Biochemist: What are the starting molecules, and how do they fit together?

Structural biologist: The target is a bacterial TfoX N-terminal domain-containing protein, and the binder is a 63-residue helical minibinder. Every structure and binding outcome here is a model's prediction, with no assay behind it.

Target: MPDHPTDLFHDVATTALTQPGVATGTMMGFPCLRVGGAFFASCDHRTGDLIVKLPRHRVEQLIDAGRGKPFAPAGRTFREWVLIDDRDEARWVGLIDEARRFVSGQS

Starting binder: NKKKIKKLKKKVRKLLRKYAKKVGKKSSEAINRQIMYYEALLDDDDVTEKELKKAAKKLKKLN

Computed backbone of the complex, before any changes:
């Protein structure tokens, strides 16, 4: 078992860091991944849940399939972010790469 | 107005950075969630001027 809630995020982030322009960062204490200065993945430091930025239709698809949950801090839904509360490493790697590609195409 | 939104985002980000520095190691789960909310708000392309003004006002009060 991981020693800290964010350990899984840090483990899977190493794969994303092999991609050009991807860097670690913090969002005021939250571990995150950035590409071209834009955040695309982060981790809830209390629960360890993955939070990724994806197109609205993809976010909706994941939620409808029971494969993700709305990201709605303070009651405000962020439609291009989705919370992933499983602990499937291979799935996380794939979702993080999907998010990287989405955000890379936005700039 | 994108220029107004951009200016307000800069103001909110400055206030948020000051707040995060002030709380430092005394941060709590509730404070971290609050900070996460503001970071997500700054990232959101659909954020409104009203929301950013409210965020700036709240962050000024917290500092």
């Amino acid at each position: 078992m991981p020693d800290h809630p964010t350990d899984l995020f840090h483990d899977v982030a190493t794969t994303a860091l092999t991609q050009p322009g991807v860097a670690t960062g913090t969002m005021m204490g939250f571990p995150c991944l950035r590409v071209g200065g834009a955040f695309f993945a982060s981790c809830d430091h209390r629960t360890g849940d993955l939070i990724v930025k994806l197109p609205r239709h993809r976010v909706e698809q994941l939620i409808d399939a029971g494969r993700g949950k709305p990201f709605a801090p303070a009651g405000r839904t962020f439609r291009e972010w989705v919370l992933i509360d499983d602990r499937d490493e291979a799935r996380w790697v794939g979702l993080i790469d999907e998010a990287r590609r989405f955000v890379s195409g936005q700039s | 107005n994108k220029k107004k939104i951009k200016k307000l985002k800069k103001k909110v980000r400055k206030l948020l950075r000051k707040y995060a520095k002030k709380v430092g190691k005394k941060s709590s789960e509730a404070i971290n969630r609050q900070i996460m909310y503001y970071e997500a708000l700054l990232d959101d392309d659909d954020v409104t001027e009203k929301e950013l003004k409210k965020a700036a006002k709240k962050l000024k009060k917290l500092n």

The binder leads with its second helix. Its M36 lies against target F30, I51 and F71, while its Y37, A40 and L41 gather around target F78. Nearby, binder D43 pairs with target K53, and binder D44 and E51 with target R76. This design is our initial reference, and any design that improves on the reference replaces it.

Biochemist: Is V47L/E51F likely to strengthen binding?

Structural biologist: No, it probably weakens it greatly. Binder V47, in a loop, grazes target R76, and E51, in the third helix, forms a salt bridge with it. The variant has no reliable pose, so contacts cannot explain the result.

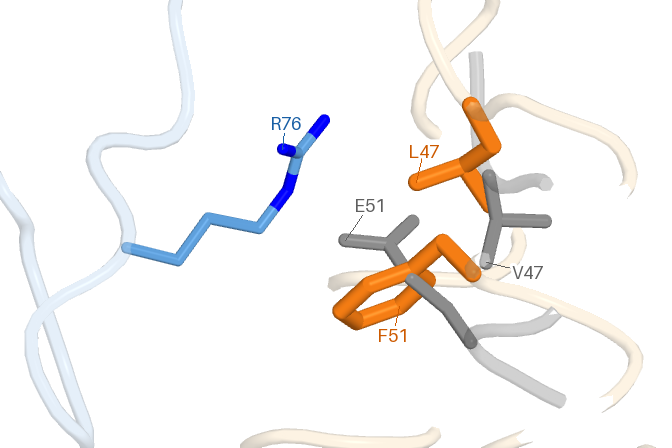
Binder substitutions V47L/E51F near target R76, with old side chains gray, new ones orange and target residues blue. Only one of the repeated predictions is pictured each time, with dashes for its possible hydrogen bonds; only those that persist from model to model count as bonds in the text.

Biochemist: Is predicted binding lower or higher after R33K/I35V?

Structural biologist: Essentially the same. In the second helix, lysine loses R33's salt bridge to target D44, while valine still touches target M28. Keeping a positive charge and a branched hydrophobic side chain apparently suffices.

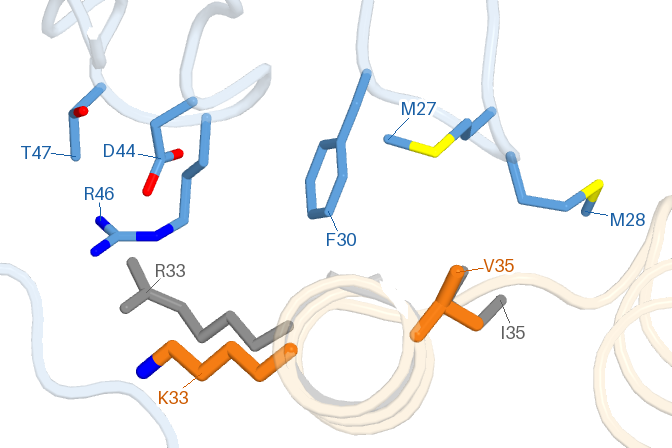
Binder R33K/I35V with target M28, D44 and R46.

Biochemist: How would modelled binding shift with N32Y/Y37F?

Structural biologist: It would probably strengthen, making this the reference. Binder N32 touches target F30 and H45. Tyrosine keeps both, adds G29 and M28, and hydrogen-bonds to the M28 backbone. Binder F37 stays against target P73, A74 and F78 but leaves R76. The larger ring at 32 plausibly covers more surface, though either substitution could be responsible.

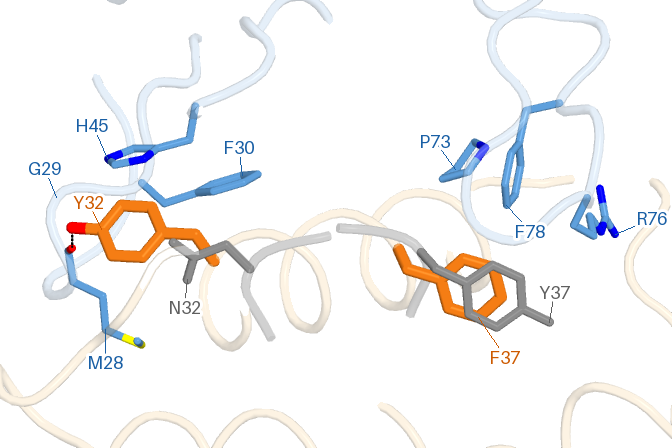
Binder N32Y/Y37F with target M28, F30, H45, P73 and F78.

Biochemist: After A40F, is the binder expected to bind more or less avidly?

Structural biologist: More avidly, it seems, and this becomes the reference. Alanine reaches only target F78, whereas phenylalanine contacts M27, I51, F71, F78 and W81, apparently filling a hydrophobic pocket. The pose shifts too: binder Y32 loses its bond to target M28, while binder S27 gains hydrogen bonds to target R46.

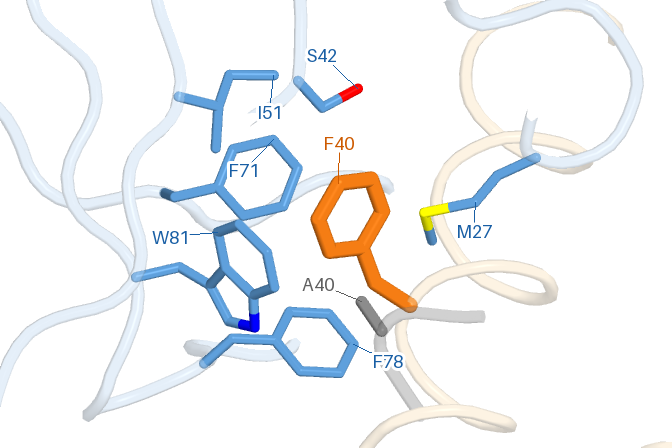
Binder A40F among target M27, I51, F71, F78 and W81.

Biochemist: Would you label L16P/R17M a predicted gain, loss or neutral change?

Structural biologist: A large loss. Methionine preserves binder R17's contact with target M28, and proline loses only L16's glancing touch there. But proline lacks the amide hydrogen that helices rely on, so it may disrupt the first helix.

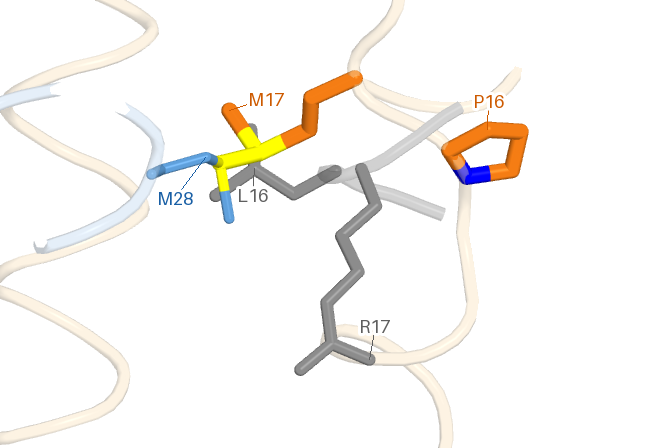
Binder L16P/R17M beside target M28.

Biochemist: Does the D44E variant hold on more tightly in the model?

Structural biologist: Seemingly not; its grip stays similar. This binder loop residue still touches target F78 but loses its salt bridge to R76, suggesting that the bridge is dispensable.

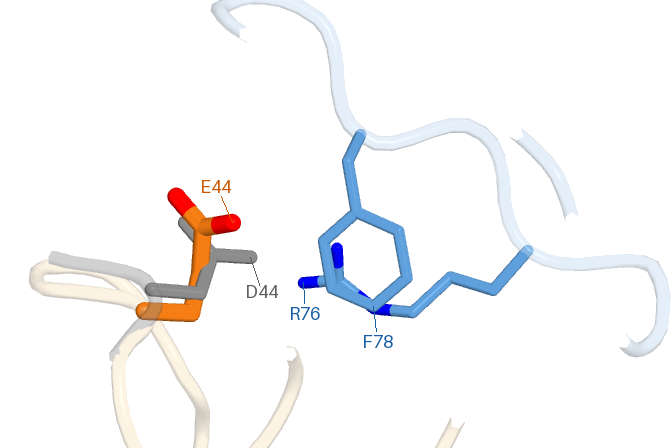
Binder D44E with target R76 and F78.

Biochemist: Is M36W/F40T likely to strengthen binding?

Structural biologist: No, it probably weakens it sharply. Tryptophan at binder 36 keeps target F30, D44 and F71, adds neighbors including I51, and hydrogen-bonds to S42. Threonine at 40, however, loses target M27 and I51. A small polar residue may leave the pocket underfilled, though tryptophan's bulk could also hurt.

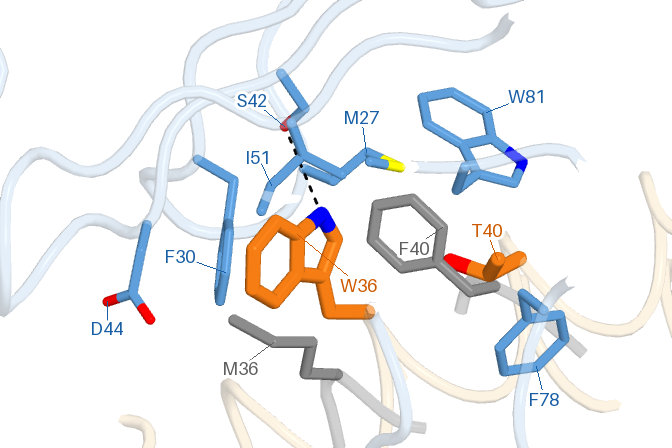
Binder M36W/F40T with target M27, F30, S42, I51 and W81.

Biochemist: Is predicted binding lower or higher after Y32F/D44I?

Structural biologist: Much lower. In the reference, binder Y32 hydrogen-bonds to target D44 and the backbone of H45 and R46. Phenylalanine, lacking the hydroxyl, retains most of the packing but none of those bonds. Isoleucine at binder 44 gives up the bridge to target R76 and puts a greasy group in an acidic loop. Either may contribute.

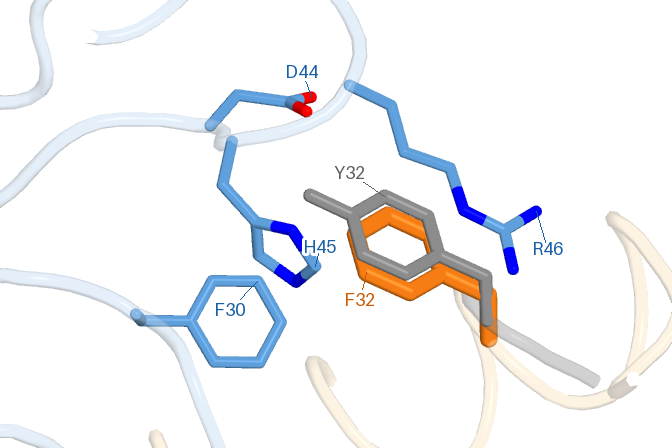
Binder Y32F with target F30, D44, H45 and R46.

Biochemist: How would modelled binding shift with E29L/D45L?

Structural biologist: It would likely weaken greatly. Leucine cannot keep binder E29's salt bridge to target R46, and binder S27 and Y32 also lose hydrogen bonds to that residue. At binder 45, only a faint contact with target K53 disappears. Both swaps remove acids facing basic residues, which may be the cost.

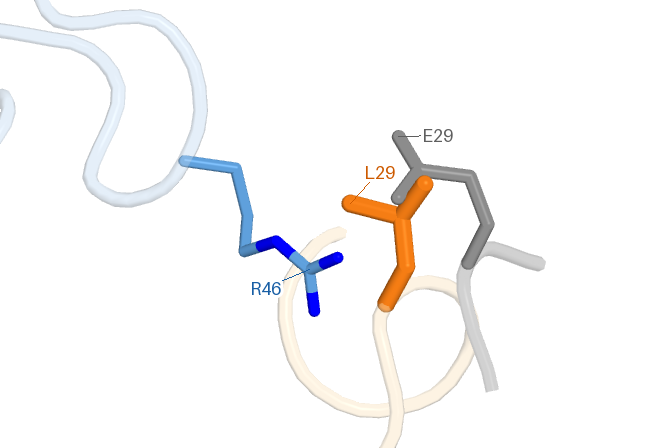
Binder E29L beside target R46.

Biochemist: After M36K, is the binder expected to bind more or less avidly?

Structural biologist: Apparently neither. In a shifted pose, lysine keeps target F30 and loses D44, F71 and P73, but hydrogen-bonds to S42 and the C43 backbone. Those bonds may offset the lost packing.

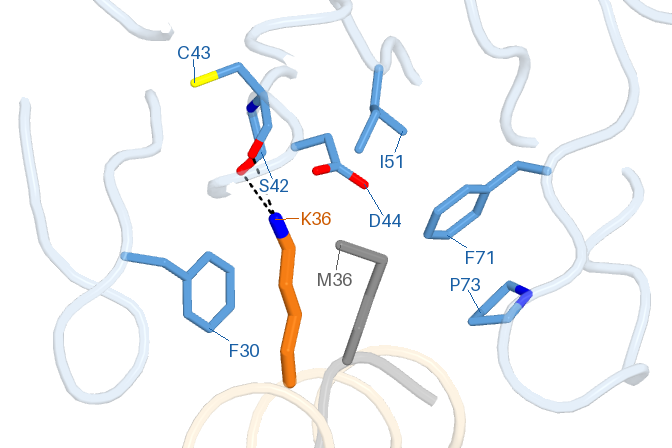
Binder M36K with target F30, S42, C43, F71 and P73.

Biochemist: Is Y32K/F40I a predicted gain, loss or neutral change?

Structural biologist: A loss. Lysine at binder 32 touches only target H45, without tyrosine's hydrogen bonds. Isoleucine at 40 adds target F39 but loses M27 and I51, so it may fill the pocket less well. Binder S27 and E29 also lose their bonds to target R46.

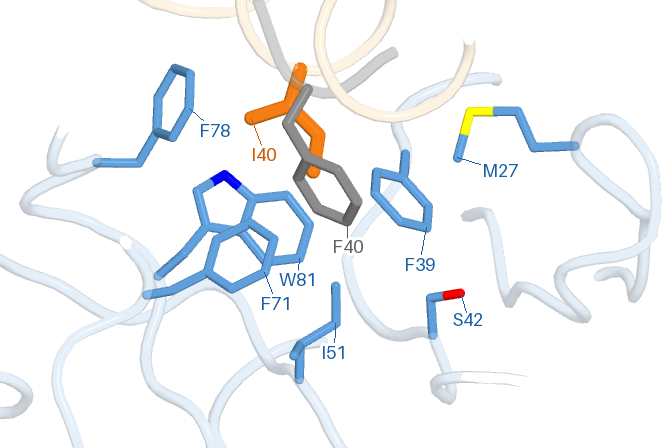
Binder F40I with target M27, F39, I51, F71, F78 and W81.

Biochemist: Does the S27W/Y32V variant hold on more tightly in the model?

Structural biologist: Seemingly not; its grip is about the same. Both new residues rest on target H45, and the hydrogen bonds from binder S27 and Y32 vanish. The pose shifts, and binder E39 gains a salt bridge to target R34. That rearrangement may compensate, so tyrosine at 32 is not indispensable.

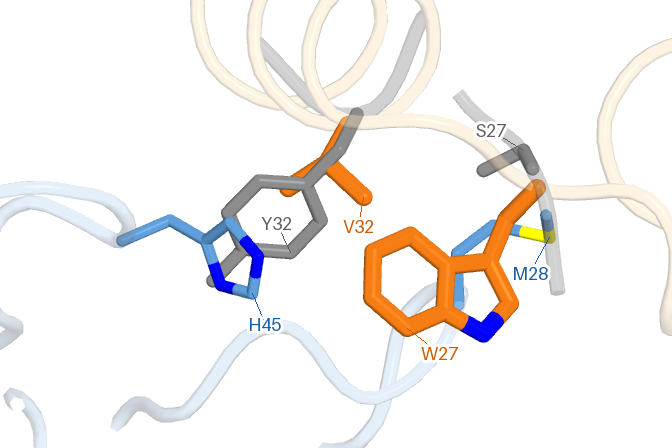
Binder S27W/Y32V with target M28 and H45, the old binder laid onto the new pose.

Biochemist: Is E51Q likely to strengthen binding?

Structural biologist: No, it is probably neutral. Glutamine makes no stable target contact, and both binder 51 and binder D44 lose their bridges to target R76. These pairs seem to add little, perhaps because water competes for them.

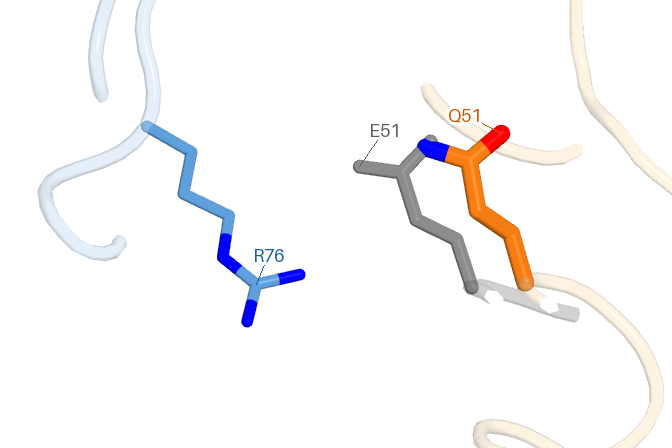
Binder E51Q near target R76.

Biochemist: Is predicted binding lower or higher after S28P?

Structural biologist: Lower. Either residue in this binder loop only brushes target R46, but binder Y32 loses its hydrogen bond to the R46 backbone. Proline may constrain the loop unfavorably, though the contacts offer little explanation.

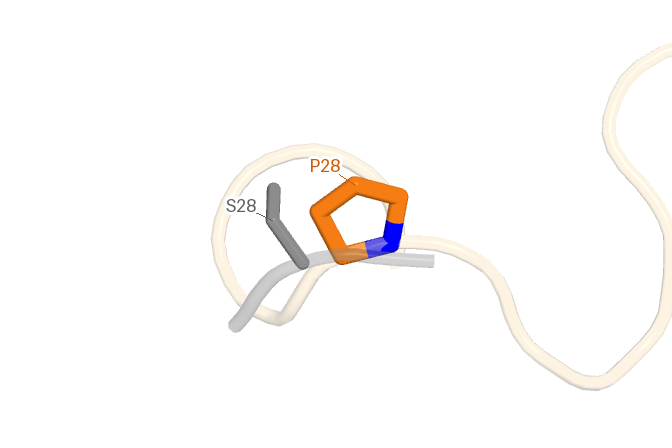
Binder S28P, with no target residue close enough to be drawn.

Biochemist: How would modelled binding shift with M36F/D44Y?

Structural biologist: It would likely weaken greatly. Rigid rings replace the flexible methionine lying on target F30 and F71 and the aspartate paired with target R76. Crowding is conceivable, but without a trustworthy pose the cause stays open.

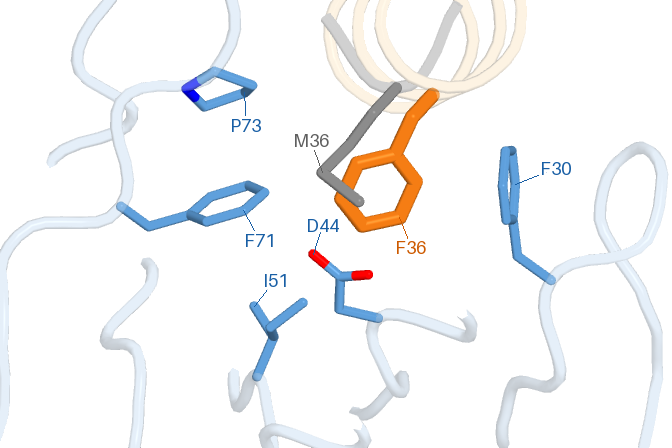
Binder M36F with target F30, D44, I51, F71 and P73.

Biochemist: After E39D/D44F, is the binder expected to bind more or less avidly?

Structural biologist: Less avidly, it seems. The shorter acid at binder 39 keeps its hydrogen bond to the target M28 backbone but no longer reaches F30. Phenylalanine at binder 44 leans on target R76 without a salt bridge, and binder L41 loses target F78. The ring may disturb local packing, but neither substitution is isolated.

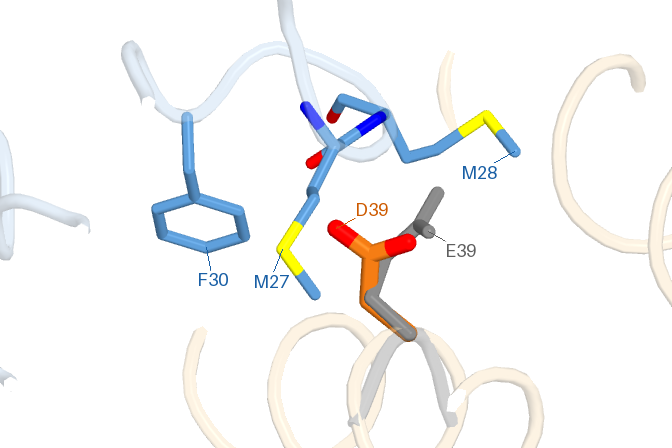
Binder E39D with target M27, M28 and F30.

Biochemist: Is E39N/V47A a predicted gain, loss or neutral change?

Structural biologist: A gain, and it becomes the reference. Asparagine at binder 39 still touches target M27 and M28, loses F30, and hydrogen-bonds to the backbone of M27 instead of M28. A neutral amide may suit these methionines better than an acid. Alanine at 47, like valine, hardly reaches target R76, but it could share the credit.

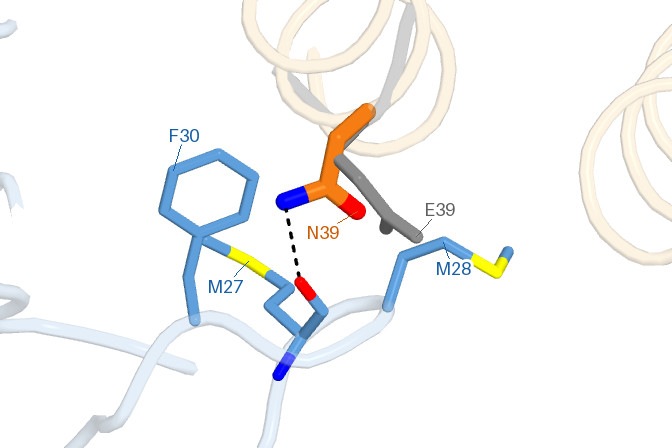
Binder E39N with target M27, M28 and F30.

Biochemist: Does the R33D variant hold on more tightly in the model?

Structural biologist: Seemingly not; its grip loosens. Aspartate trades the salt bridge to target D44 for contact with P73 and a hydrogen bond to the A74 backbone, and binder S27 loses its bonds to target R46. Since lysine is tolerated without that bridge, placing an acid near target D44 may be the real problem.

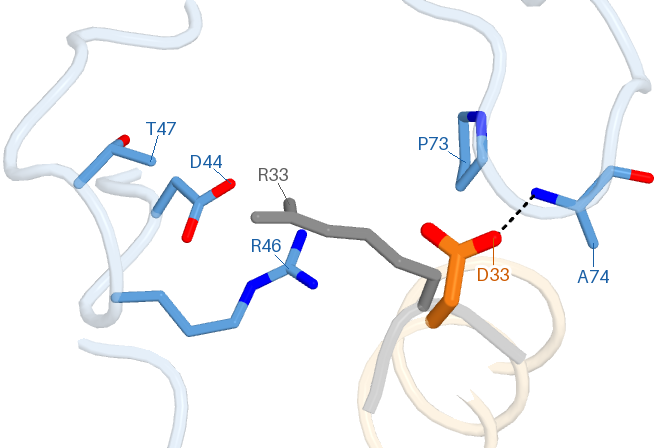
Binder R33D with target D44, R46, P73 and A74.

Biochemist: Is R33D/M36I likely to strengthen binding?

Structural biologist: No, it probably weakens it. Binder D33 again lacks the salt bridge and now only skims the target, while isoleucine at 36 keeps target F30 and P73 but loses D44 and F71. R33D is unfavorable alone, and isoleucine does not rescue it.

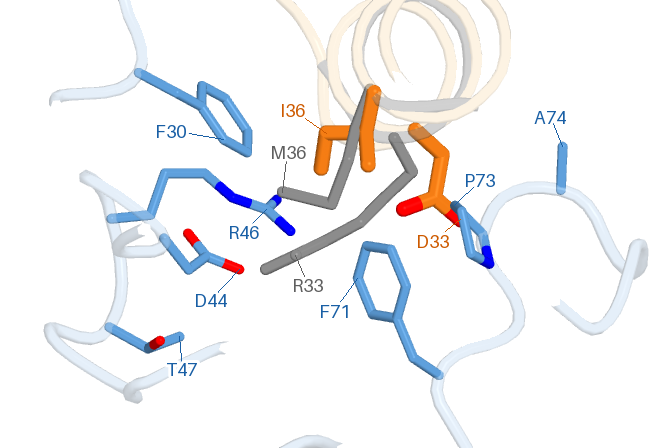
Binder R33D/M36I with target F30, D44, F71 and P73.

Biochemist: Which design comes out best overall?

Structural biologist: The one carrying N32Y/Y37F/E39N/A40F/V47A. It has a confidently modelled interface and is predicted to bind far better than the starting design.

Final binder: NKKKIKKLKKKVRKLLRKYAKKVGKKSSEAIYRQIMFYNFLLDDDDATEKELKKAAKKLKKLN

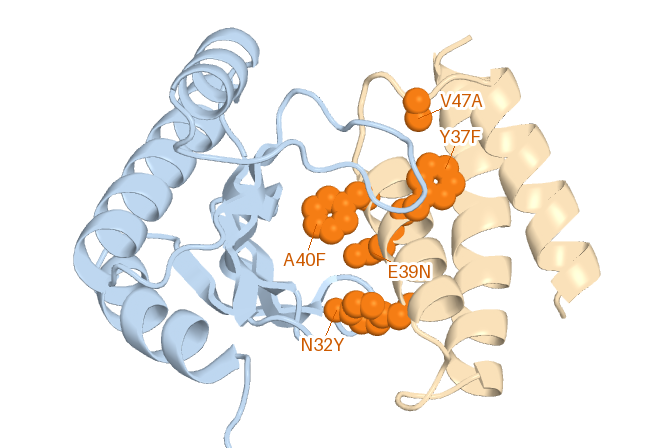
The final complex, with the target pale blue, the binder pale orange and side chains that differ from the start as orange spheres.

Biochemist: So what does this target want from a binder?

Structural biologist: The predictions favor a helix presenting phenylalanine at binder 40 to the pocket of target M27, I51, F71, F78 and W81. That is the only gain traced to a single substitution. Around it, they favor a long, flexible side chain at 36, phenylalanine at 37 against target P73 and F78, and a neutral amide at 39 beside target M27. Tyrosine at 32 supplies both packing and hydrogen bonds near target D44 and H45, although a rearranged interface can do without it.

At the edges, they favor an acid at binder 29 facing target R46 and a positive residue at 33 near target D44, while the salt bridges to target R76 look optional. They disfavor an acid at binder 33 and proline at 28. On the weaker evidence of paired substitutions, they also disfavor proline in the first helix, smaller residues at 40, aromatic rings at 36, and hydrophobic replacements for the binder's acids at 29, 44, 45 and 51.